Designing a nanobody against a Capnocytophaga phosphopantetheinyl transferase

The target is a 4'-phosphopantetheinyl transferase family protein from Capnocytophaga granulosa, possibly a single domain of it. The site is formed mainly by strands from the two ends of its sequence. All structures and binding effects here are computed, and none has been measured.

Target sequence: GIDIERCTPRILRLAPRFTPWQAPPDMDELTQIQAYTQLWTIKEALYKIANQPSVRFYEDLQIPHFQALAPHQQALIIHPEGDKVYEVQSFFWEGYIWSMTSEK

Starting nanobody: EVQLVESGGGVVQPGGSLRLSCAASGSTVGVLLDAWYRQAPGKQRELVALILSDDRALSADSVKGRFTISRVNAKDTVYLQMNSLRPEDTALYYCYMVRLGSGKFVEYWGQGTLVTVSS

This is the structural model for those sequences.
């Protein structure tokens, strides 16, 4: 899956609705906007690859140990029959972030 | 093996236009992203424009309003329409494609097509 989003302050207001992750207290606001936007693009990319209407965005699309602004990390889709792990690559370009997901 | 073949480069005067084409030599599946990069002499390769599988297209700020990326999925072909060309657009232009094959990313790069903008 793939998703791209422009970094805007609006993501900060949406964050509690899509992730339990909280930025460290010493992270500046611009970096927080980038981190939450990255997180959103990862979840959207996972959502598209899951391709199931029953997938819960907050609960089933997880990035354990999320590393803000890391170009590579792992994510998973929670499923009753067994969780599936994905590799994630994130790119930062001219105020946009996009993330791509592939199977581990 | 899939190969990307660019065409449409050449010499053009400032203010002119060119249309670059990039075709895959075989079938690809699982479209994620197509893009054009460029590399001017002595500079690093830079992303110029991209188009995602859902057809959202973006161009770099330096070419916004002048360059437009597009794709024809049935032909597995991507285009770069370049208008109002400037000497600083002189570069080797590379086609780039990302596909999702058997659950893994597959990246393809073209050999490049030269664009020279000079009086």
């Amino acid at each position: 899956g793939i998703d791209i989003e422009r970094c805007t302050p609006r993501i900060l207001r949406l964050a509690p609705r899509f992730t339990p992750w909280q930025a460290p207290p010493d992270m500046d606001e611009l970096t927080q906007i980038q981190a939450y936007t990255q997180l959103w693009t990862i979840k959207e990319a996972l959502y598209k690859i899951a391709n199931q209407p029953s997938v819960r965005f907050y609960e089933d699309l997880q990035i354990p140990h999320f590393q803000a602004l890391a170009p590579h990390q792992q994510a998973l889709i929670i499923h009753p029959e067994g969780d599936k792990v994905y590799e994630v690559q994130s790119f930062f370009w001219e105020g946009y972030i996009w993330s791509m997901t592939s199977e581990k | 093996e899939v190969q990307l073949v660019e065409s449409g480069g050449g010499v053009v005067q400032p203010g002119g236009s060119l249309r670059l084409s990039c075709a895959a030599s075989g079938s690809t599946v699982g479209v994620l992203l197509d893009a054009w990069y460029r590399q001017a002499p002595g500079k690093q390769r830079e992303l110029v424009a991209l188009i995602l599988s859902d057809d959202r297209a973006l161009s770099a700020d330096s070419v916004k309003g002048r360059f437009t990326i597009s794709r024809v999925n049935a032909k597995d072909t991507v285009y770069l329409q370049m208008n109002s060309l400037r000497p600083e657009d002189t570069a080797l232009y590379y086609c780039y494609m990302v596909r999702l094959g058997s659950g893994k990313f597959v990246e393809y790069w073209g050999q490049g097509t030269l664009v020279t903008v000079s009086s």

Numbering is sequential along each chain, with no antibody scheme applied. Each candidate mutates the template, the best nanobody so far, and is compared with it.

Problem: Leu50, in CDR2, rests against the target's Trp93 and Trp98. Does the Leu50→Thr variant bind less well than the template?

Solution: Yes, it is predicted to bind less well. Threonine reaches only Trp98, although the binder's Leu32 picks up the target's Met100. A short, polar side chain probably covers these aromatic rings poorly.

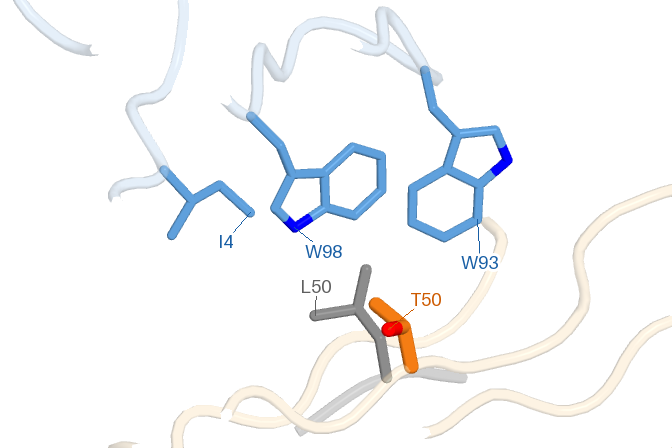
Leu50→Thr beside target Ile4, Trp93 and Trp98, with the old side chain gray, the new one orange and target residues blue. Here and below, any dashes link polar atoms that lie close in one sampled model; the text goes by what most predictions agree on, which may be fewer bonds.

Problem: Arg56, in CDR2, lies against the target's Ile4 and hydrogen-bonds to its backbone. Could Arg56→Tyr weaken the interaction?

Solution: Yes, it likely does. Tyrosine keeps the packing but loses the hydrogen bond, presumably because a rigid ring cannot place a donor where flexible arginine can.

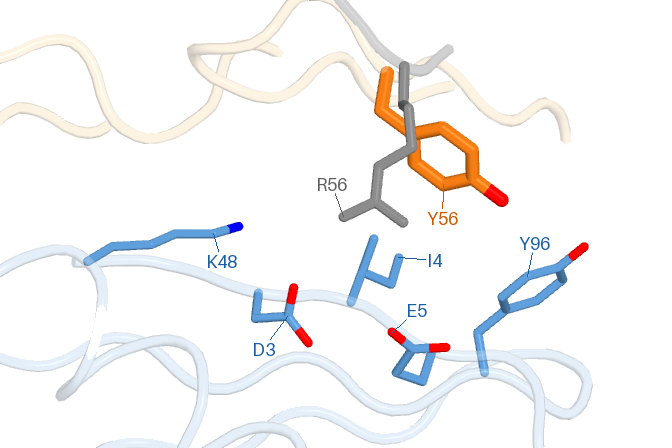
Arg56→Tyr with target Asp3, Ile4, Glu5, Lys48 and Tyr96.

Problem: Leu32, in CDR1, covers the target's Gly1 and Ile2. Does Leu32→Ile disrupt association?

Solution: Yes, severely, by prediction. Isoleucine leaves both residues and meets the target's Met100 instead. The two side chains are equally large and similarly hydrophobic, so shape seems to matter here.

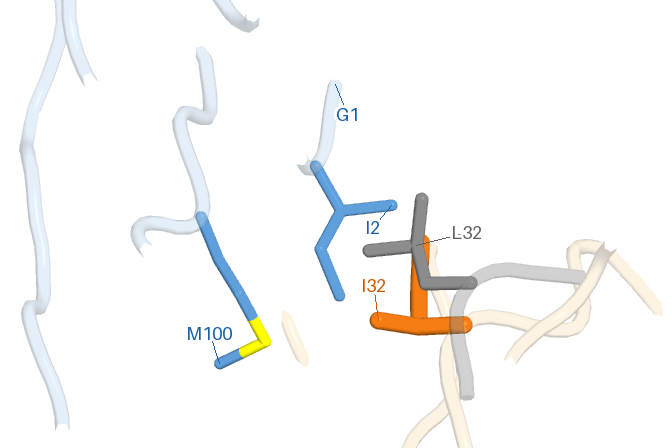
Leu32→Ile with target Gly1, Ile2 and Met100.

Problem: Phe105, in CDR3, spans the target's Gln89, Met100, Thr101 and Ser102. Does the Phe105→Trp variant bind less well?

Solution: No, it should bind about as well, and the template stays. Tryptophan keeps those contacts and adds the target's Glu87. There appears to be room for a larger ring, but little reward.

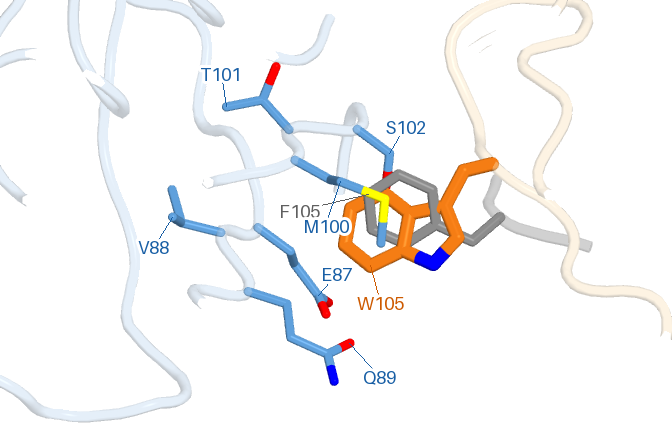
Phe105→Trp with target Glu87, Gln89, Met100 and Ser102.

Problem: In CDR1, Leu32 touches the target's Gly1 and Ile2, and Leu33 its Ile2 and Trp98. Could Leu32→Phe with Leu33→Tyr weaken the interaction?

Solution: Yes, weakening is expected. Phe32 trades Ile2 for the target's Met100, Tyr33 adds Met100 to its contacts, and the binder's Leu100 leaves the target's Ser102. The rings may crowd the interface, but neither can be blamed alone.

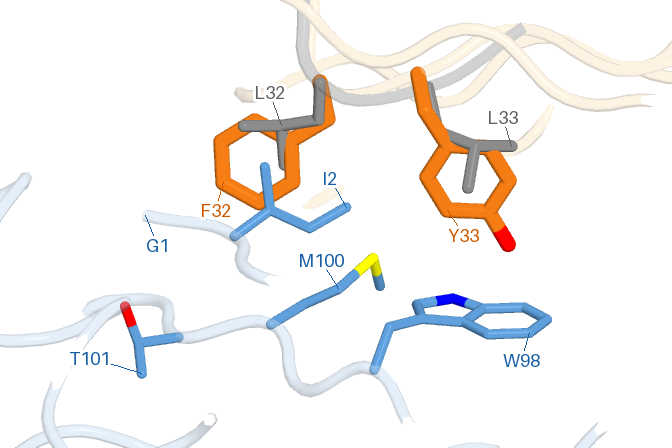
Leu32→Phe and Leu33→Tyr with target Gly1, Ile2, Trp98 and Met100.

Problem: Gly103, in CDR3, forms a backbone-to-backbone hydrogen bond with the target's Glu103. Does Gly103→Asn disrupt association?

Solution: Yes, the modelled association suffers. The bond disappears, and asparagine only grazes the target's Ser102 and Glu103. The loop may depend on glycine's small size or backbone freedom.

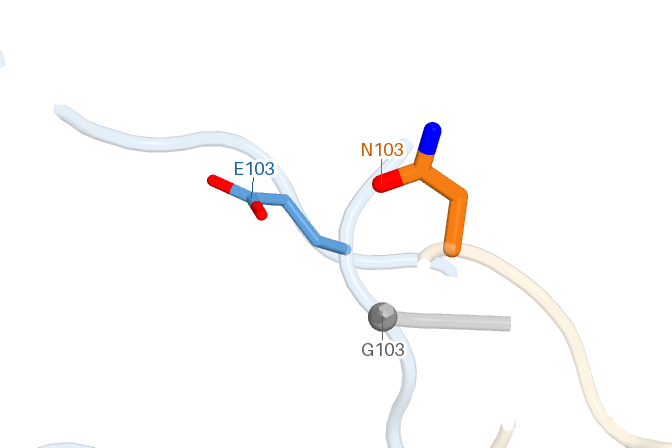
Gly103→Asn beside target Glu103.

Problem: Take Gly103 again, with its backbone bond to the target's Glu103. Does the Gly103→Ile variant bind less well?

Solution: Yes, predicted binding falls. The bond is lost and isoleucine scarcely meets the target, though the binder's Leu32 gains the target's Met100. Polar and hydrophobic replacements both fare poorly, again suggesting a need for glycine itself.

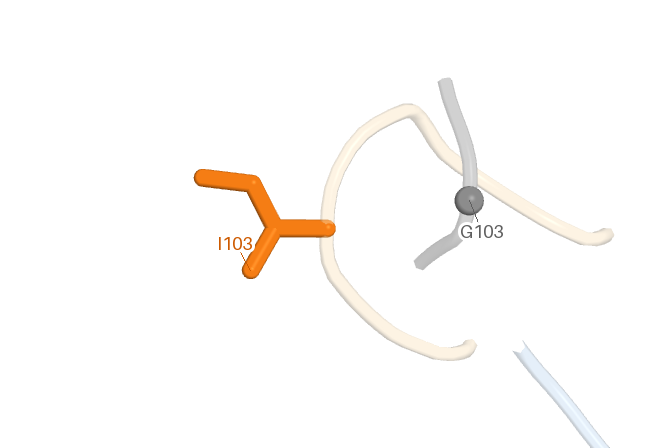
Gly103→Ile, with the old binder laid onto the new pose and no target residue near enough to draw.

Problem: Ser59, in CDR2, only brushes the target's Trp93 and Glu94, while Gly103 bonds to its Glu103. Could Ser59→Tyr with Gly103→Phe weaken the interaction?

Solution: Yes, it likely weakens it greatly. No reliable bound arrangement emerges, so there are no contacts to interpret. Either new ring, or both, could be too bulky.

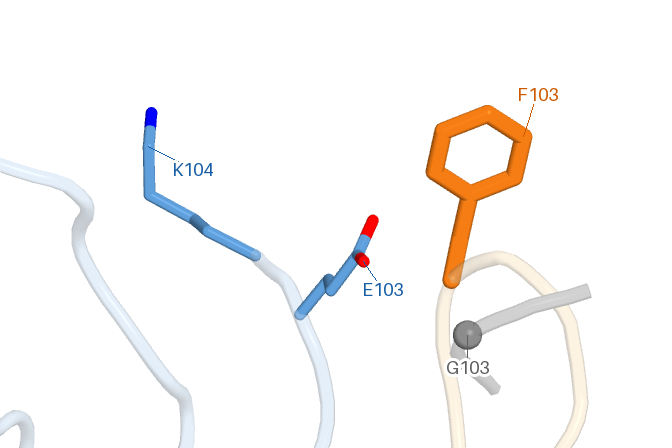
Gly103→Phe laid onto the template's pose, with target Glu103 and Lys104.

Problem: Leu52, in CDR2, sits against the target's Ile2 and Ile4. Does Leu52→Trp disrupt association?

Solution: Yes, the computed disruption is severe, and the nanobody cannot be placed with confidence. Tryptophan is probably too large for the space beside these two isoleucines.

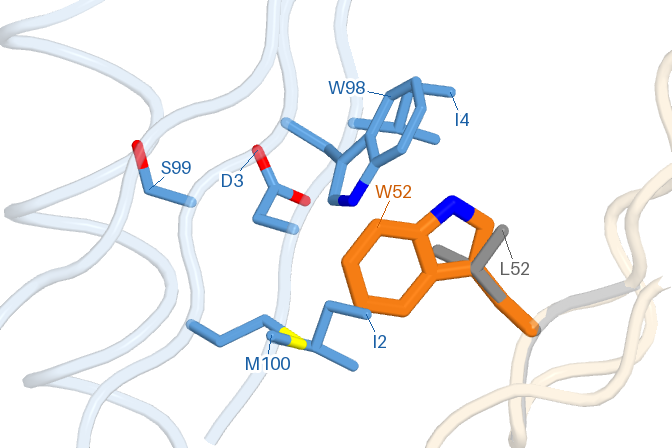
Leu52→Trp laid onto the template's pose, with target Ile2, Asp3, Ile4 and Trp98.

Problem: Ser59 makes only glancing contact with the target's Trp93 and Glu94. Does the Ser59→Met variant bind less well?

Solution: Yes, weaker binding is predicted. Methionine just skims Trp93, to which the binder's Leu47 gains a backbone hydrogen bond. However, the binder's Leu32 and Leu52 lose the target's Ile2, and Arg56 loses its bond to the target's Ile4. A larger residue here seems to shift the whole interface.

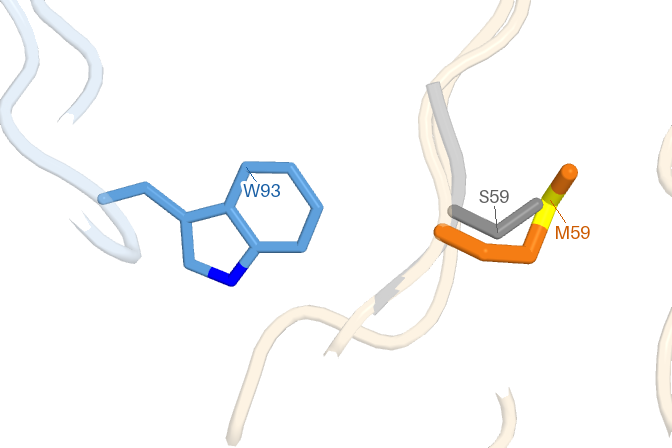
Ser59→Met beside target Trp93.

Problem: Leu58, in CDR2, contacts the target's Ile4, Trp93 and Tyr96. Could Leu58→Val weaken the interaction?

Solution: Unlikely; it should strengthen it, and this candidate becomes the template. Valine keeps Trp93 and Tyr96 but releases Ile4, and the binder's Leu50 loses Trp93. In exchange, the binder's Asp54 and Arg56 form salt bridges with the target's Lys48 and Glu5 respectively, and Leu52 reaches the target's Asp3. The shorter side chain may let CDR2 settle where these charges can pair.

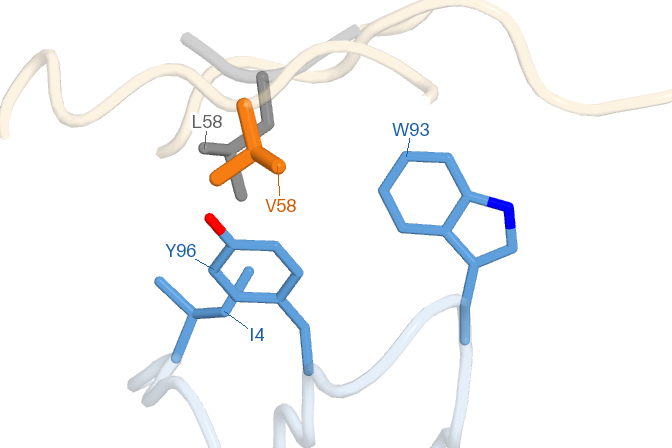
Leu58→Val with target Ile4, Trp93 and Tyr96.

Problem: In the Val58 template, Leu32 still covers the target's Gly1 and Ile2. Does Leu32→Pro disrupt association?

Solution: Yes, drastically, in the prediction, which finds no dependable binding position. Proline lacks leucine's reach and constrains the backbone, so it may distort CDR1 as well as remove packing.

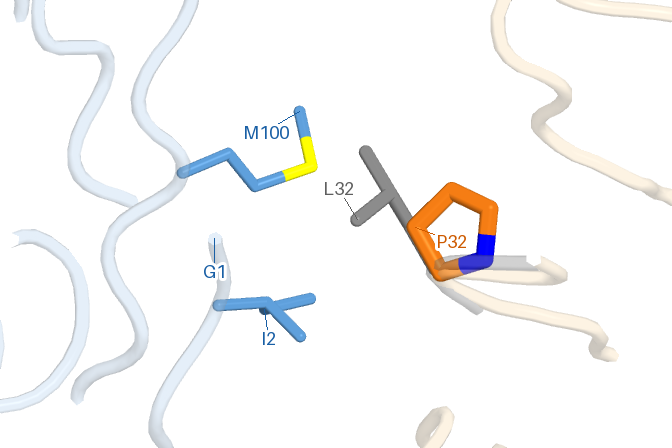
Leu32→Pro laid onto the template's pose, with target Gly1, Ile2 and Met100.

Problem: Asp55, in CDR2, has no lasting target contact, while Phe105 lies over the target's Gln89, Met100, Thr101 and Ser102. Does a variant with Asp55→Gly and Phe105→Leu bind less well?

Solution: No, it is predicted to bind better, and both mutations enter the template. Gly55 also stays clear of the target, and Leu105 keeps only Met100 and Ser102, so contacts do not explain the gain. Glycine may ease the CDR2 turn, or leucine may fit more comfortably, but their effects cannot be separated.

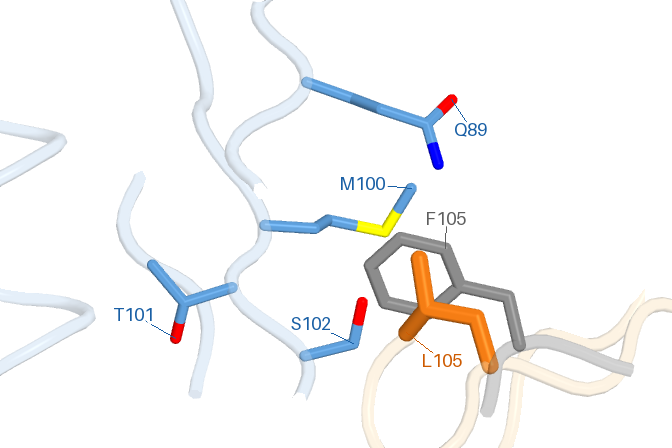
Phe105→Leu with target Gln89, Met100, Thr101 and Ser102.

Problem: Ser59 now just brushes the target's Trp93. Could Ser59→Phe weaken the interaction?

Solution: Yes, a large loss is expected, and the complex has no trustworthy arrangement. Together with methionine, this suggests that a lightly touching residue can still have little room to grow.

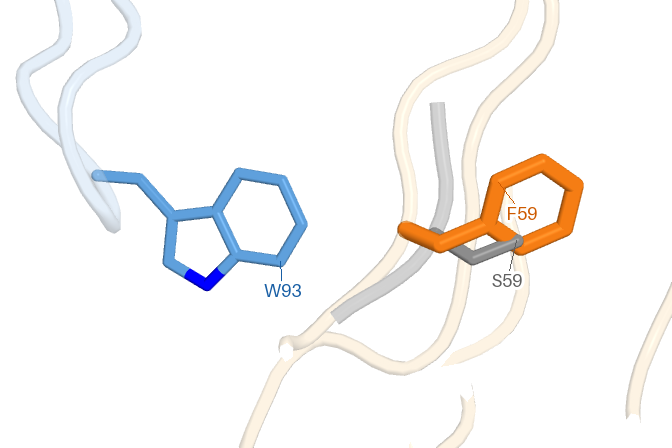
Ser59→Phe laid onto the template's pose, beside target Trp93.

Problem: Leu52 now meets the target's Ile2, Asp3 and Ile4. Does Leu52→Tyr disrupt association?

Solution: Yes, the modelled association is badly disrupted, with no credible placement. As with tryptophan, an aromatic ring probably cannot fit against this strand.

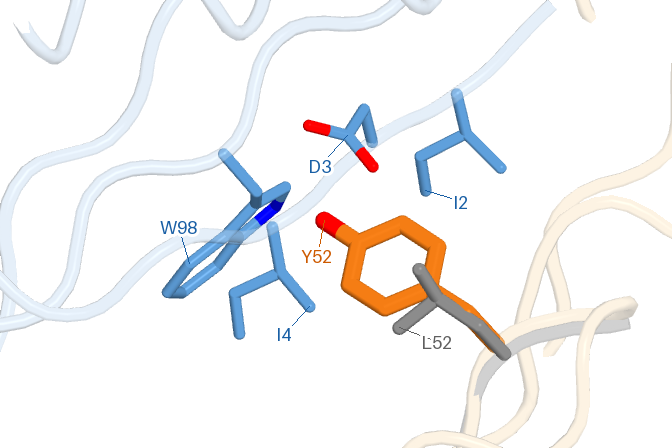
Leu52→Tyr laid onto the template's pose, with target Ile2, Asp3, Ile4 and Trp98.

Problem: Return to Leu32, over the target's Gly1 and Ile2. Does the Leu32→Gln variant bind less well?

Solution: Yes, it should bind less well. Glutamine retains only Ile2, while the binder's Leu52 loses the target's Asp3 and Leu100 the target's Ser102. No replacement tried here keeps both Gly1 and Ile2, which suggests that leucine's shape and nonpolar surface both count.

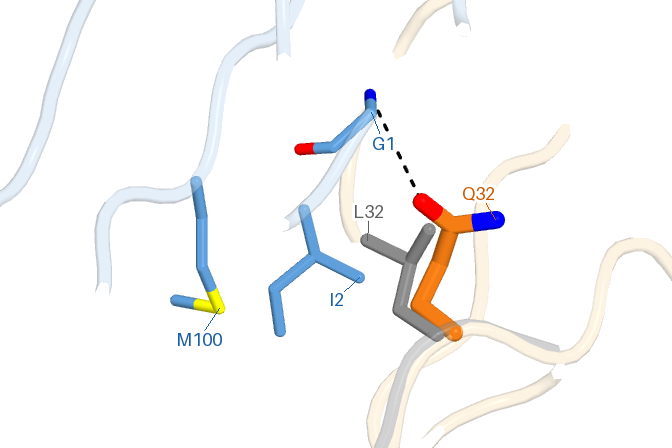
Leu32→Gln with target Gly1, Ile2 and Met100.

Problem: Gly103 still bonds to the backbone of the target's Glu103. Could Gly103→Lys weaken the interaction?

Solution: Yes, it likely does. The bond survives this time, so its loss cannot explain every setback at this position, and glycine's compactness or flexibility remains the likelier requirement. The binder's Lys64 also approaches the target's Arg6, which may add repulsion.

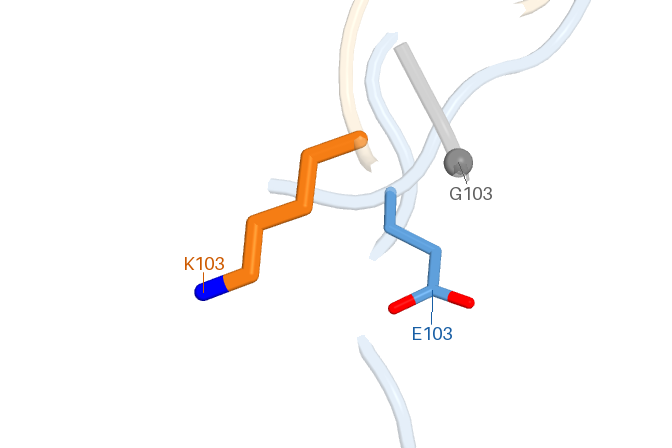
Gly103→Lys beside target Glu103.

Problem: Leu52 lies along the target's Ile2, Asp3 and Ile4. Does Leu52→Ile disrupt association?

Solution: No, association is predicted to improve, and this candidate becomes the template. Isoleucine keeps Ile2 and Ile4 and releases Asp3, while the binder's Val58 gains Ile4. Moving the branch without adding bulk probably gives a snugger fit.

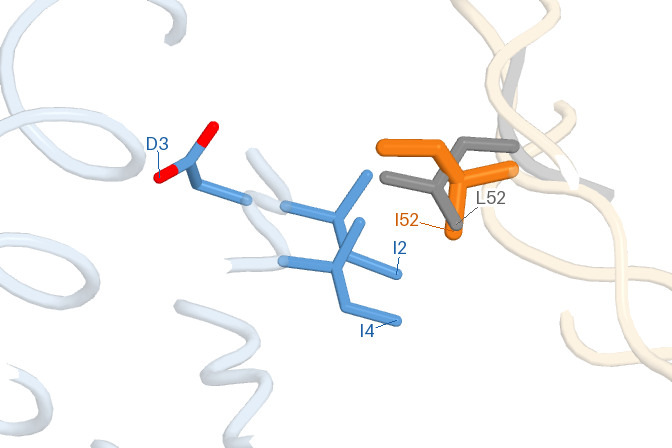
Leu52→Ile with target Ile2, Asp3 and Ile4.

The best design overall carries Leu52→Ile, Asp55→Gly, Leu58→Val and Phe105→Leu. It is predicted to bind far better than the start, with a confidently modelled interface.

Final nanobody: EVQLVESGGGVVQPGGSLRLSCAASGSTVGVLLDAWYRQAPGKQRELVALIISDGRAVSADSVKGRFTISRVNAKDTVYLQMNSLRPEDTALYYCYMVRLGSGKLVEYWGQGTLVTVSS

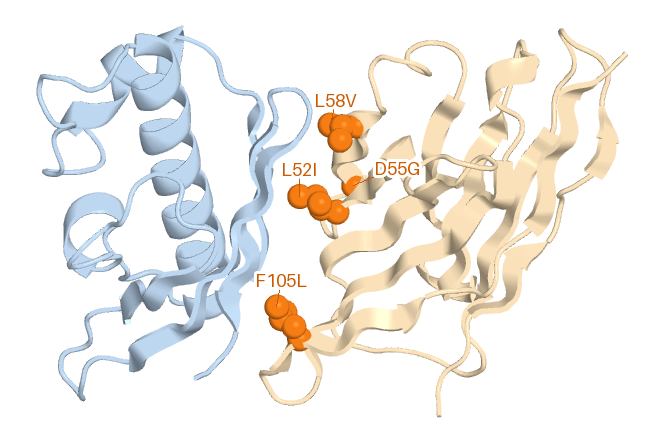
The whole final complex, with the target pale blue, the binder pale orange and side chains that differ from the start as orange spheres.

So what does this target want? The predictions favor compact aliphatic side chains over its hydrophobic strand surface. The binder's Leu32, Leu33 and Ile52 surround the target's Ile2, while Leu47, Leu50 and Val58 together cover its Trp93, Tyr96 and Trp98. Shape matters: leucine is preferred at binder position 32, isoleucine at 52 and valine at 58. In CDR3, the binder's Val98, Leu100 and Leu105 cover the target's Met100 and Ser102, and position 105 also accepts aromatic rings.

Among polar contacts, the predictions favor the binder's Arg56, which bonds to the target's Ile4 backbone and pairs with its Asp3 and Glu5. The binder's Asp54 pairs with the target's Lys48, and Gly103 bonds to the backbone of the target's Glu103. They argue against aromatics at binder position 52, larger residues in place of Ser59, polar replacements for Leu32 or Leu50, proline at 32, and giving up Arg56 or Gly103.